# Designing a nanobody against a Deinococcus decarboxylase

On 4-carboxymuconolactone decarboxylase from Deinococcus, this nanobody covers a glutamate-rich N-terminal stretch, a turn with exposed backbone, and a hydrophobic patch between helices. All structures and binding outcomes here are predictions from computed complexes, not measurements.

Target: MSAKETIWGEHTETIEKRLKAFHPDLQKYIDGFAYGEVYERPGLPLQVKELLAIVMLVSLGNPQELKTHFRGVINAGGSMQDIEEALLFAIPYLGFPRVIGAFEVLRSMQK

Starting nanobody: DVQLVESGGGVVQPGGSLRLSCVASGYPVSDLVMGWYRQAPGKEREKVAHIWRDGKTLYADSAKGRFTISRDESKNTVYLQMNSLRPEDTAAYYCRAAFPDLLLYYWGQGTLVTVSS

Predicted structure:
Amino acid sequence: MSAKETIWGEHTETIEKRLKAFHPDLQKYIDGFAYGEVYERPGLPLQVKELLAIVMLVSLGNPQELKTHFRGVINAGGSMQDIEEALLFAIPYLGFPRVIGAFEVLRSMQK
Amino acid sequence: DVQLVESGGGVVQPGGSLRLSCVASGYPVSDLVMGWYRQAPGKEREKVAHIWRDGKTLYADSAKGRFTISRDESKNTVYLQMNSLRPEDTAAYYCRAAFPDLLLYYWGQGTLVTVSS
């Protein structure tokens, strides 16, 4: 099962077009390396990889990419509870302001 | 709300076939991302198949070539046709409906599949 097609789901064409419009090699590296190689490693379930990605994206403060991976958890069969627990677990390492911002993004998608 | 009722589970011999049905109410299946999941005793629930709203399908490697997800919009039903069943396919099978953009999803209650001689 393709990790990219699962995570991006129905947004796949839109995301591919946006990345290619920034630069075709950016889209090539994301497809080929990030999703084609790293995400396809067998050691962790896709749901776990998505939760790790979410925590790292919280530290970077990128709301657009965070939304993609929130959807990715749901598309992989995960739960809202999984997302919330990953965010709460991040507090000792990332601090309250980063995590509060992540919850604002999360709740904005539910409105 | 979306309500999901699975049926079609049972006991079959290795090599046999079953067709699972998931009847949805409250929303058209063509407007939902629909999937089948399974959970064997002592194991985590795992995805088996998905059908996106545009009709494209995605299968777990363990299901490819043996299982087919489909939908019948007139009956508001999603199916999982399972062929060449193996003992490792023994699990509770769950239907799931989702609105991923809203992070919203609904589970059915499950139907049990047992593959044994």
């Amino acid at each position: 099962m393709s990790a990219k097609e699962t995570i991006w789901g129905e947004h796949t064409e839109t995301i591919e077009k946006r990345l290619k419009a920034f630069h075709p090699d950016l889209q090539k590296y994301i497809d080929g390396f990030a999703y084609g190689e790293v995400y396809e490693r067998p050691g962790l379930p896709l749901q776990v990889k998505e939760l790790l990605a979410i925590v790292m994206l919280v530290s970077l403060g990128n709301p657009q990419e965070l939304k993609t991976h929130f959807r990715g958890v749901i598309n992989a069969g995960g739960s809202m509870q999984d997302i919330e627990e990953a965010l709460l677990f991040a507090i000792p390492y990332l601090g309250f302001p980063r995590v509060i911002g992540a919850f604002e993004v999360l709740r904005s998608m539910q409105k | 709300d979306v309500q999901l009722v699975e049926s079609g589970g049972g006991v079959v011999q290795p090599g046999g076939s079953l067709r699972l049905s998931c009847v949805a109410s409250g929303y058209p299946v063509s407007d939902l991302v629909m999937g089948w999941y399974r959970q064997a005793p002592g194991k985590e629930r795992e995805k088996v198949a998905h059908i996106w709203r545009d009709g494209k399908t995605l299968y777990a490697d363990s299901a490819k070539g043996r299982f087919t997800i489909s939908r019948d919009e007139s009956k508001n039903t999603v199916y999982l046709q399972m062929n060449s069943l193996r003992p490792e396919d023994t699990a509770a099978y769950y239907c799931r409906a989702a609105f991923p953009d809203l992070l919203l999803y609904y589970w059915g209650q499950g139907t049990l599949v047992t593959v044994s001689s």

Numbering is sequential along each chain. Replacements are always in the nanobody, and each mutant is built on and compared with the current lead, initially the starting design.

## CDR2 and the N-terminal stretch

Nanobody W52 rests against target G9, E10 and N75. What does W52->R do?

Prediction: The mutant is a poorer predicted binder. R52 still touches target E10 and forms a salt bridge with E13, which may not repay the lost packing on G9 and N75.

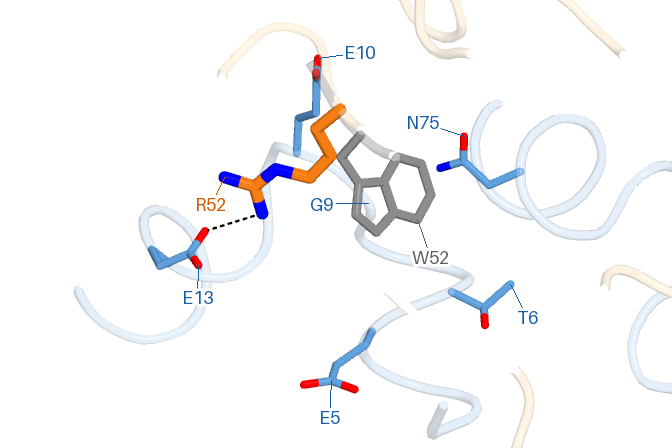
W52->R near target G9, E10, E13 and N75, with the old side chain gray, the new one orange and target residues blue. The close-ups each come from a single predicted structure, whose polar contacts are dashed; the text counts only contacts that most of the models share.

Nanobody L58 lies against target M1 and E5. How does the bulkier L58->F fare?

Prediction: It is predicted to weaken binding. F58 keeps only target M1, which loses its contacts with framework K47 and D61. The ring may fit this corner less well than leucine.

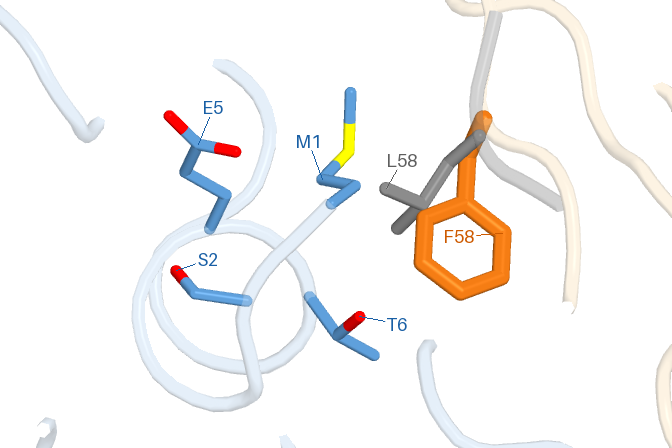
L58->F beside target M1 and E5.

## CDR3 and the turn

In CDR3, P100 touches target N75, while Y105 lies across I74, S79 and M80 and hydrogen-bonds to M80's backbone. What about P100->K/Y105->F?

Prediction: This is a far poorer predicted binder. It cannot be placed reliably on the target, so no contacts explain the drop.

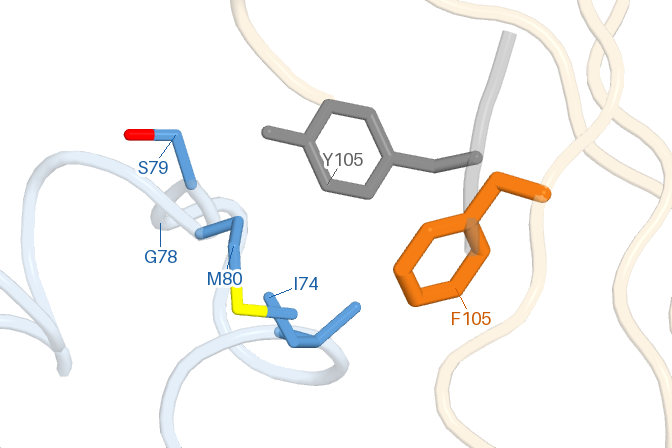
Y105->F beside target I74, S79 and M80.

Nanobody D101 hydrogen-bonds to target H11 and forms a salt bridge with R71. What comes of lengthening it with D101->E?

Prediction: The replacement is predicted to strengthen binding, and the mutant becomes the current lead. E101 keeps the H11 bond, loses the salt bridge and approaches the like-charged target E10. Its neighbors may compensate: nanobody R96 gains a hydrogen bond to target G77's backbone, and P100 takes over from L103 against target R71.

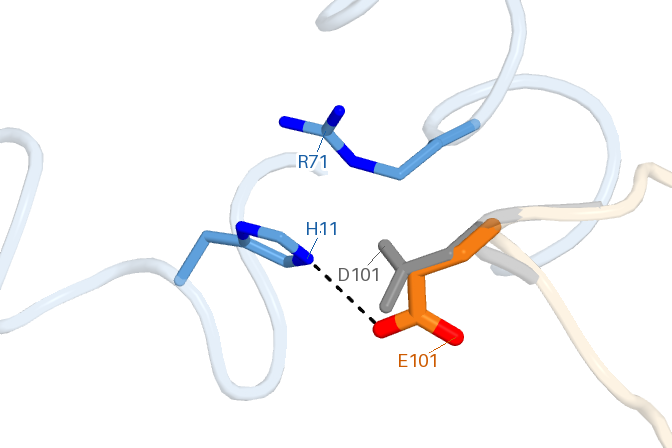
D101->E with target H11 and R71.

In the current lead, L58 touches target M1, E5 and T6, while L104 grazes target I74. How does L58->E/L104->F compare?

Prediction: The pair makes a poorer predicted binder. E58 retains only target M1, and F104 finds no lasting contact. A carboxylate near target E5 may be unwelcome, though neither replacement is isolated.

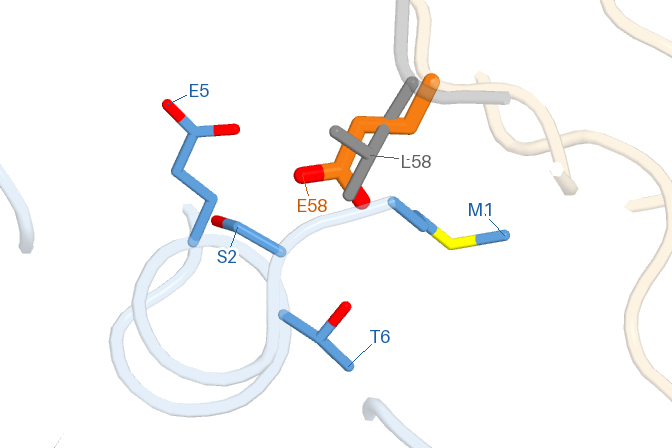
L58->E near target M1, E5 and T6.

Nanobody P100 now touches target R71 and N75, and Y105 meets target I74, S79 and M80's backbone. What follows from P100->I/Y105->L?

Prediction: Together they are predicted to weaken binding. I100 contacts target R71 and I74, while L105 keeps the packing without the hydrogen bond. Nanobody R96 loses its bonds to target G77 and G78, perhaps outweighing contacts gained elsewhere.

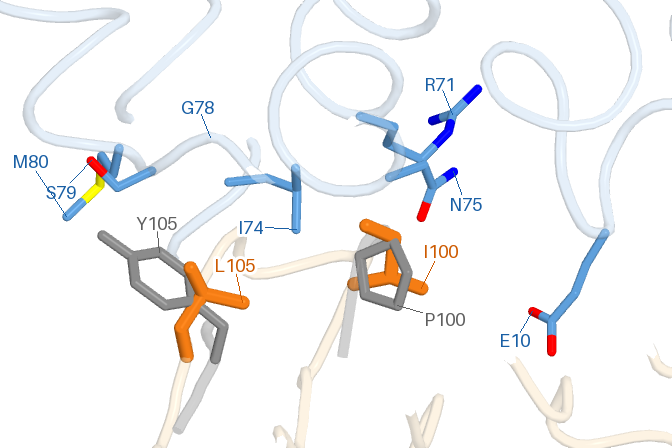
P100->I/Y105->L among target R71, I74, N75 and S79.

Nanobody R96 hydrogen-bonds to the backbone of target I74, G77 and G78, close to where Y105 sits. What does R96->L/Y105->L do?

Prediction: The result is a far poorer predicted binder. L96 has no stable contact, L105 touches target I74 and G77, and E101 lets go of target H11. Leucine's side chain cannot donate hydrogen bonds to the turn, which probably contributes.

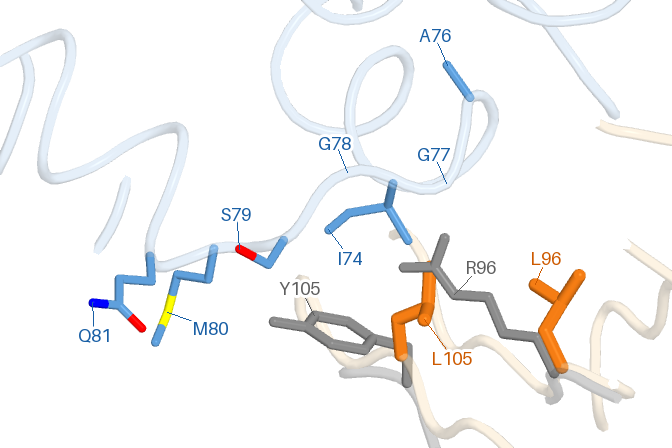
R96->L/Y105->L at target I74, G77, G78 and M80.

## The hydrophobic patch and the acidic edge

Nanobody L103 nestles among target F70, I74, M80, L106 and M109, while L58 covers target M1, E5 and T6. How does L58->D/L103->R fare?

Prediction: It is predicted to weaken binding greatly, and no reliable complex emerges. Burying a charge in the hydrophobic patch is a plausible cause, but D58 may share the blame.

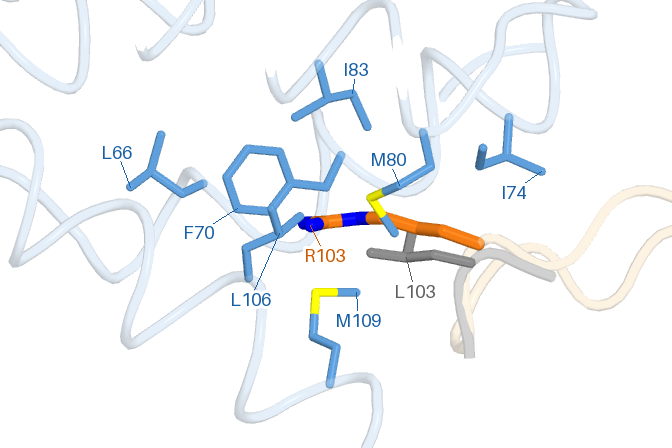
L103->R, overlaid on the earlier design's pose, among target F70, I74, M80, L106 and M109.

Nanobody L102 only brushes target M109 and Q110. What about L102->S?

Prediction: Serine gives a poorer predicted binder. It brushes the same residues, but nanobody R96 loses its bond to target G77, hinting at an indirect effect on the loop.

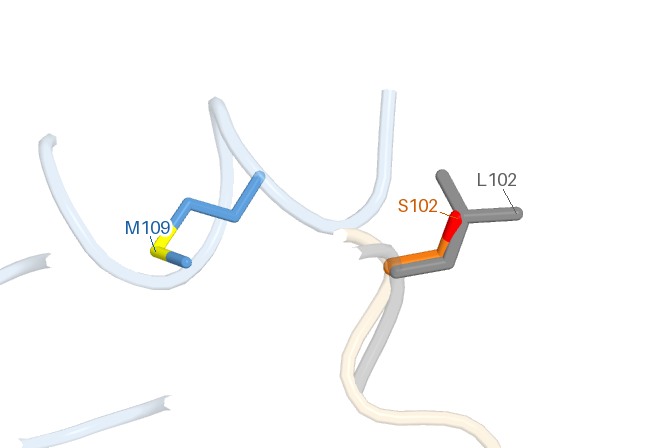
L102->S beside target M109.

Nanobody W52 still covers target G9, E10 and N75, and L102 skims target M109 and Q110. What happens with W52->R/L102->R?

Prediction: This is a better predicted binder and becomes the current lead. R52 touches target E10, R102 stays peripheral, and nanobody K56 gains a salt bridge to target E13. Added positive charge may suit this acidic surface, but W52->R alone was unfavorable in the starting design, so R102 or the E101 background probably matters.

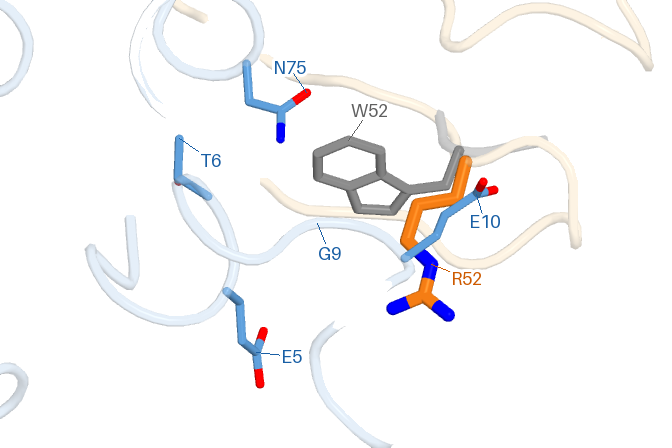
W52->R near target G9, E10 and N75.

## Around the rim of the interface

Nanobody R53 holds target E10 through packing, a salt bridge and a backbone hydrogen bond, while Y105 meets target I74, S79 and M80. What does R53->K/Y105->E do?

Prediction: The pair is predicted to weaken binding sharply. K53 loses the salt bridge, and E105 keeps only target S79. Either loss could contribute.

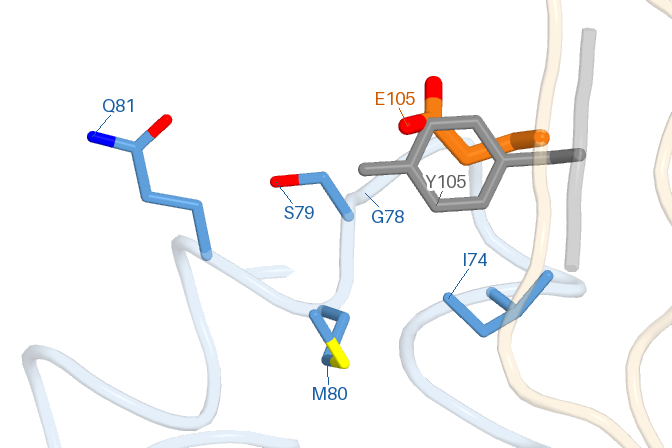
Y105->E beside target I74, S79 and M80.

And what of Y105->D alone, which swaps the ring against target I74 and S79 for a short acid?

Prediction: Predicted binding is about the same, and the current lead stays. D105 touches only target S79, while nanobody P100 picks up target I74, possibly compensating. This tolerance casts suspicion on K53 in the previous mutant, though aspartate is not glutamate.

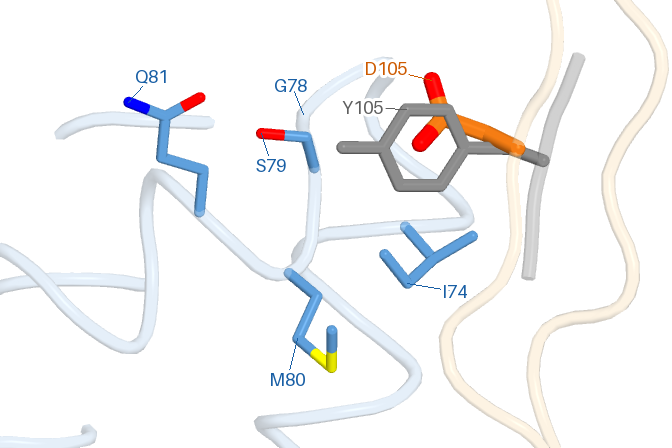
Y105->D beside target I74, S79 and M80.

Nanobody D54 and E101 both sit near the like-charged target E10, and E101 bonds to target H11. How does D54->N/E101->D compare?

Prediction: It is a much poorer predicted binder. N54 hardly reaches target E10, and D101 keeps target H11 and regains the R71 salt bridge. These apparent gains do not explain the outcome, although nanobody R96 does lose its bond to target G77.

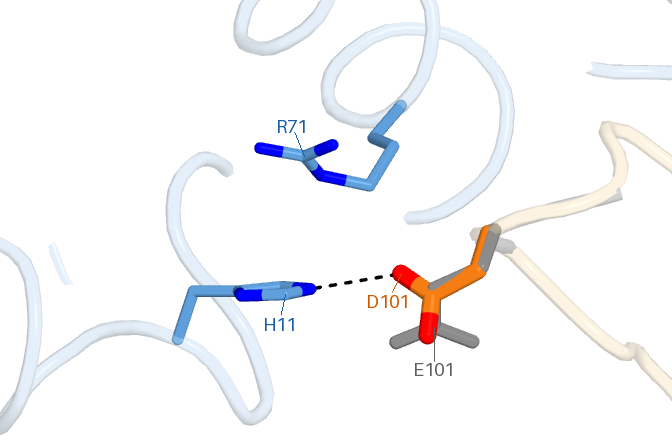
E101->D with target H11 and R71.

With nanobody D54 near target E10 and R102 skimming target M109 and Q110, what comes of D54->S/R102->H?

Prediction: These replacements are predicted to weaken binding substantially. S54 and H102 make only glancing contacts, and nanobody R96 again loses its bond to target G77. Neither replacement can be singled out.

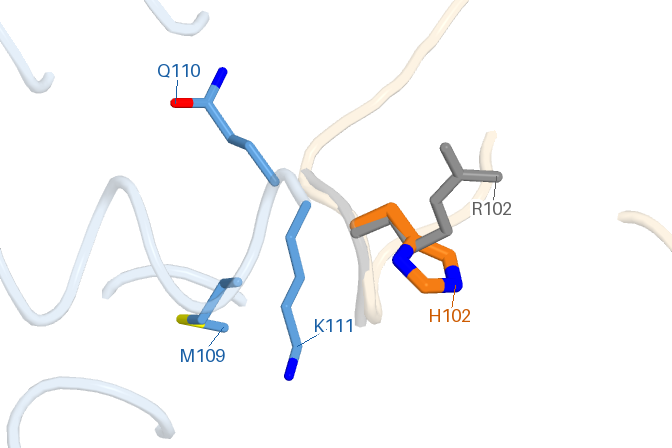
R102->H near target M109, Q110 and K111.

What does R102->V do alone, at that same light contact with target M109 and Q110?

Prediction: Valine makes a far poorer predicted binder. It grazes target M109 and K111, while nanobody K47 and R53 lose hydrogen bonds to target N75 and E10, respectively. Position 102 may influence how the whole nanobody sits.

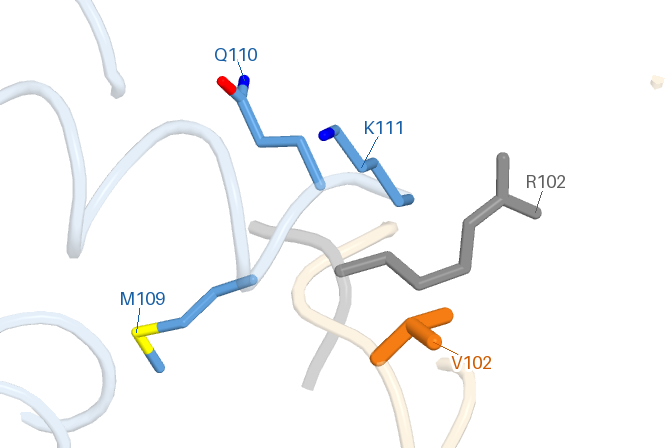
R102->V near target M109, Q110 and K111.

Nanobody Y105 still meets target I74, S79 and M80's backbone. How does the small, neutral Y105->N fare?

Prediction: Predicted binding is essentially unchanged, so the current lead stays. N105 touches only target S79, and nanobody P100 again reaches target I74, suggesting that the ring is dispensable.

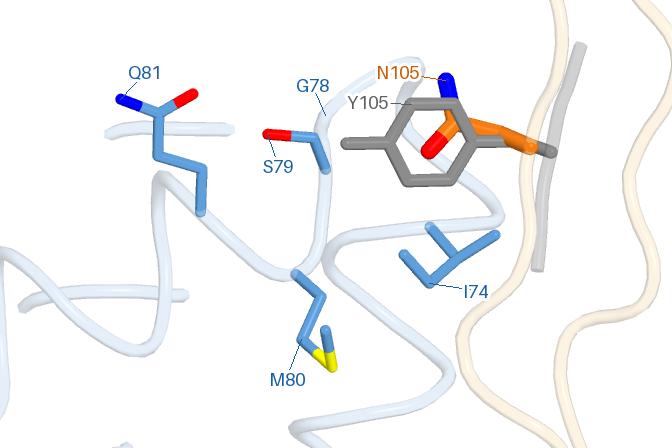
Y105->N beside target I74, S79 and M80.

## What this target wants

The best design carries W52->R/D101->E/L102->R and is a far better predicted binder than the start, with a confidently modeled interface.

Best design: DVQLVESGGGVVQPGGSLRLSCVASGYPVSDLVMGWYRQAPGKEREKVAHIRRDGKTLYADSAKGRFTISRDESKNTVYLQMNSLRPEDTAAYYCRAAFPERLLYYWGQGTLVTVSS

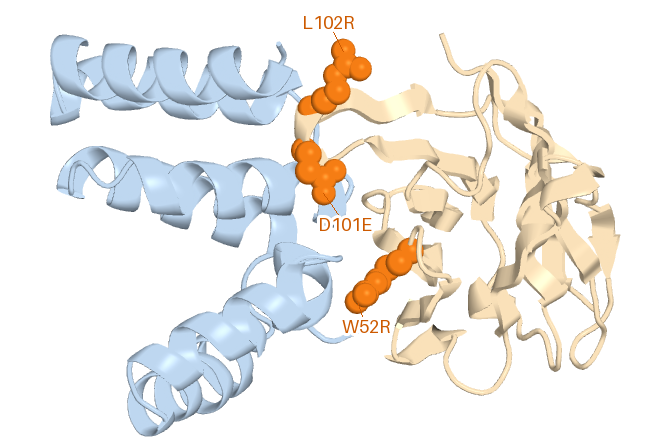
The whole complex, with the target pale blue, the nanobody pale orange and side chains that differ from the start as orange spheres.

The predictions favor a CDR3 with arginine at 96 to bond the backbone of target I74, G77 and G78, and leucine at 103 to fill the hydrophobic patch, although both were replaced only in pairs. They prefer glutamate to aspartate at 101, facing target H11. At 102 they favor arginine, introduced together with R52, despite its scant contact. Position 105 accepts aspartate or asparagine about as well as tyrosine.

In CDR2, the favored design sets R52, R53 and K56 against target E10 and E13, with L58 on target M1 and E5. Framework Y37, K47 and D61 complete the interface.

The predictions argue against phenylalanine at nanobody position 58 and serine or valine at 102. Paired replacements also caution against acids at 58, charge at 103, and giving up R53, D54 or P100. A single charge pair is a poor guide here: the best predicted binder lacks the salt bridge to target R71 and keeps two acids near target E10.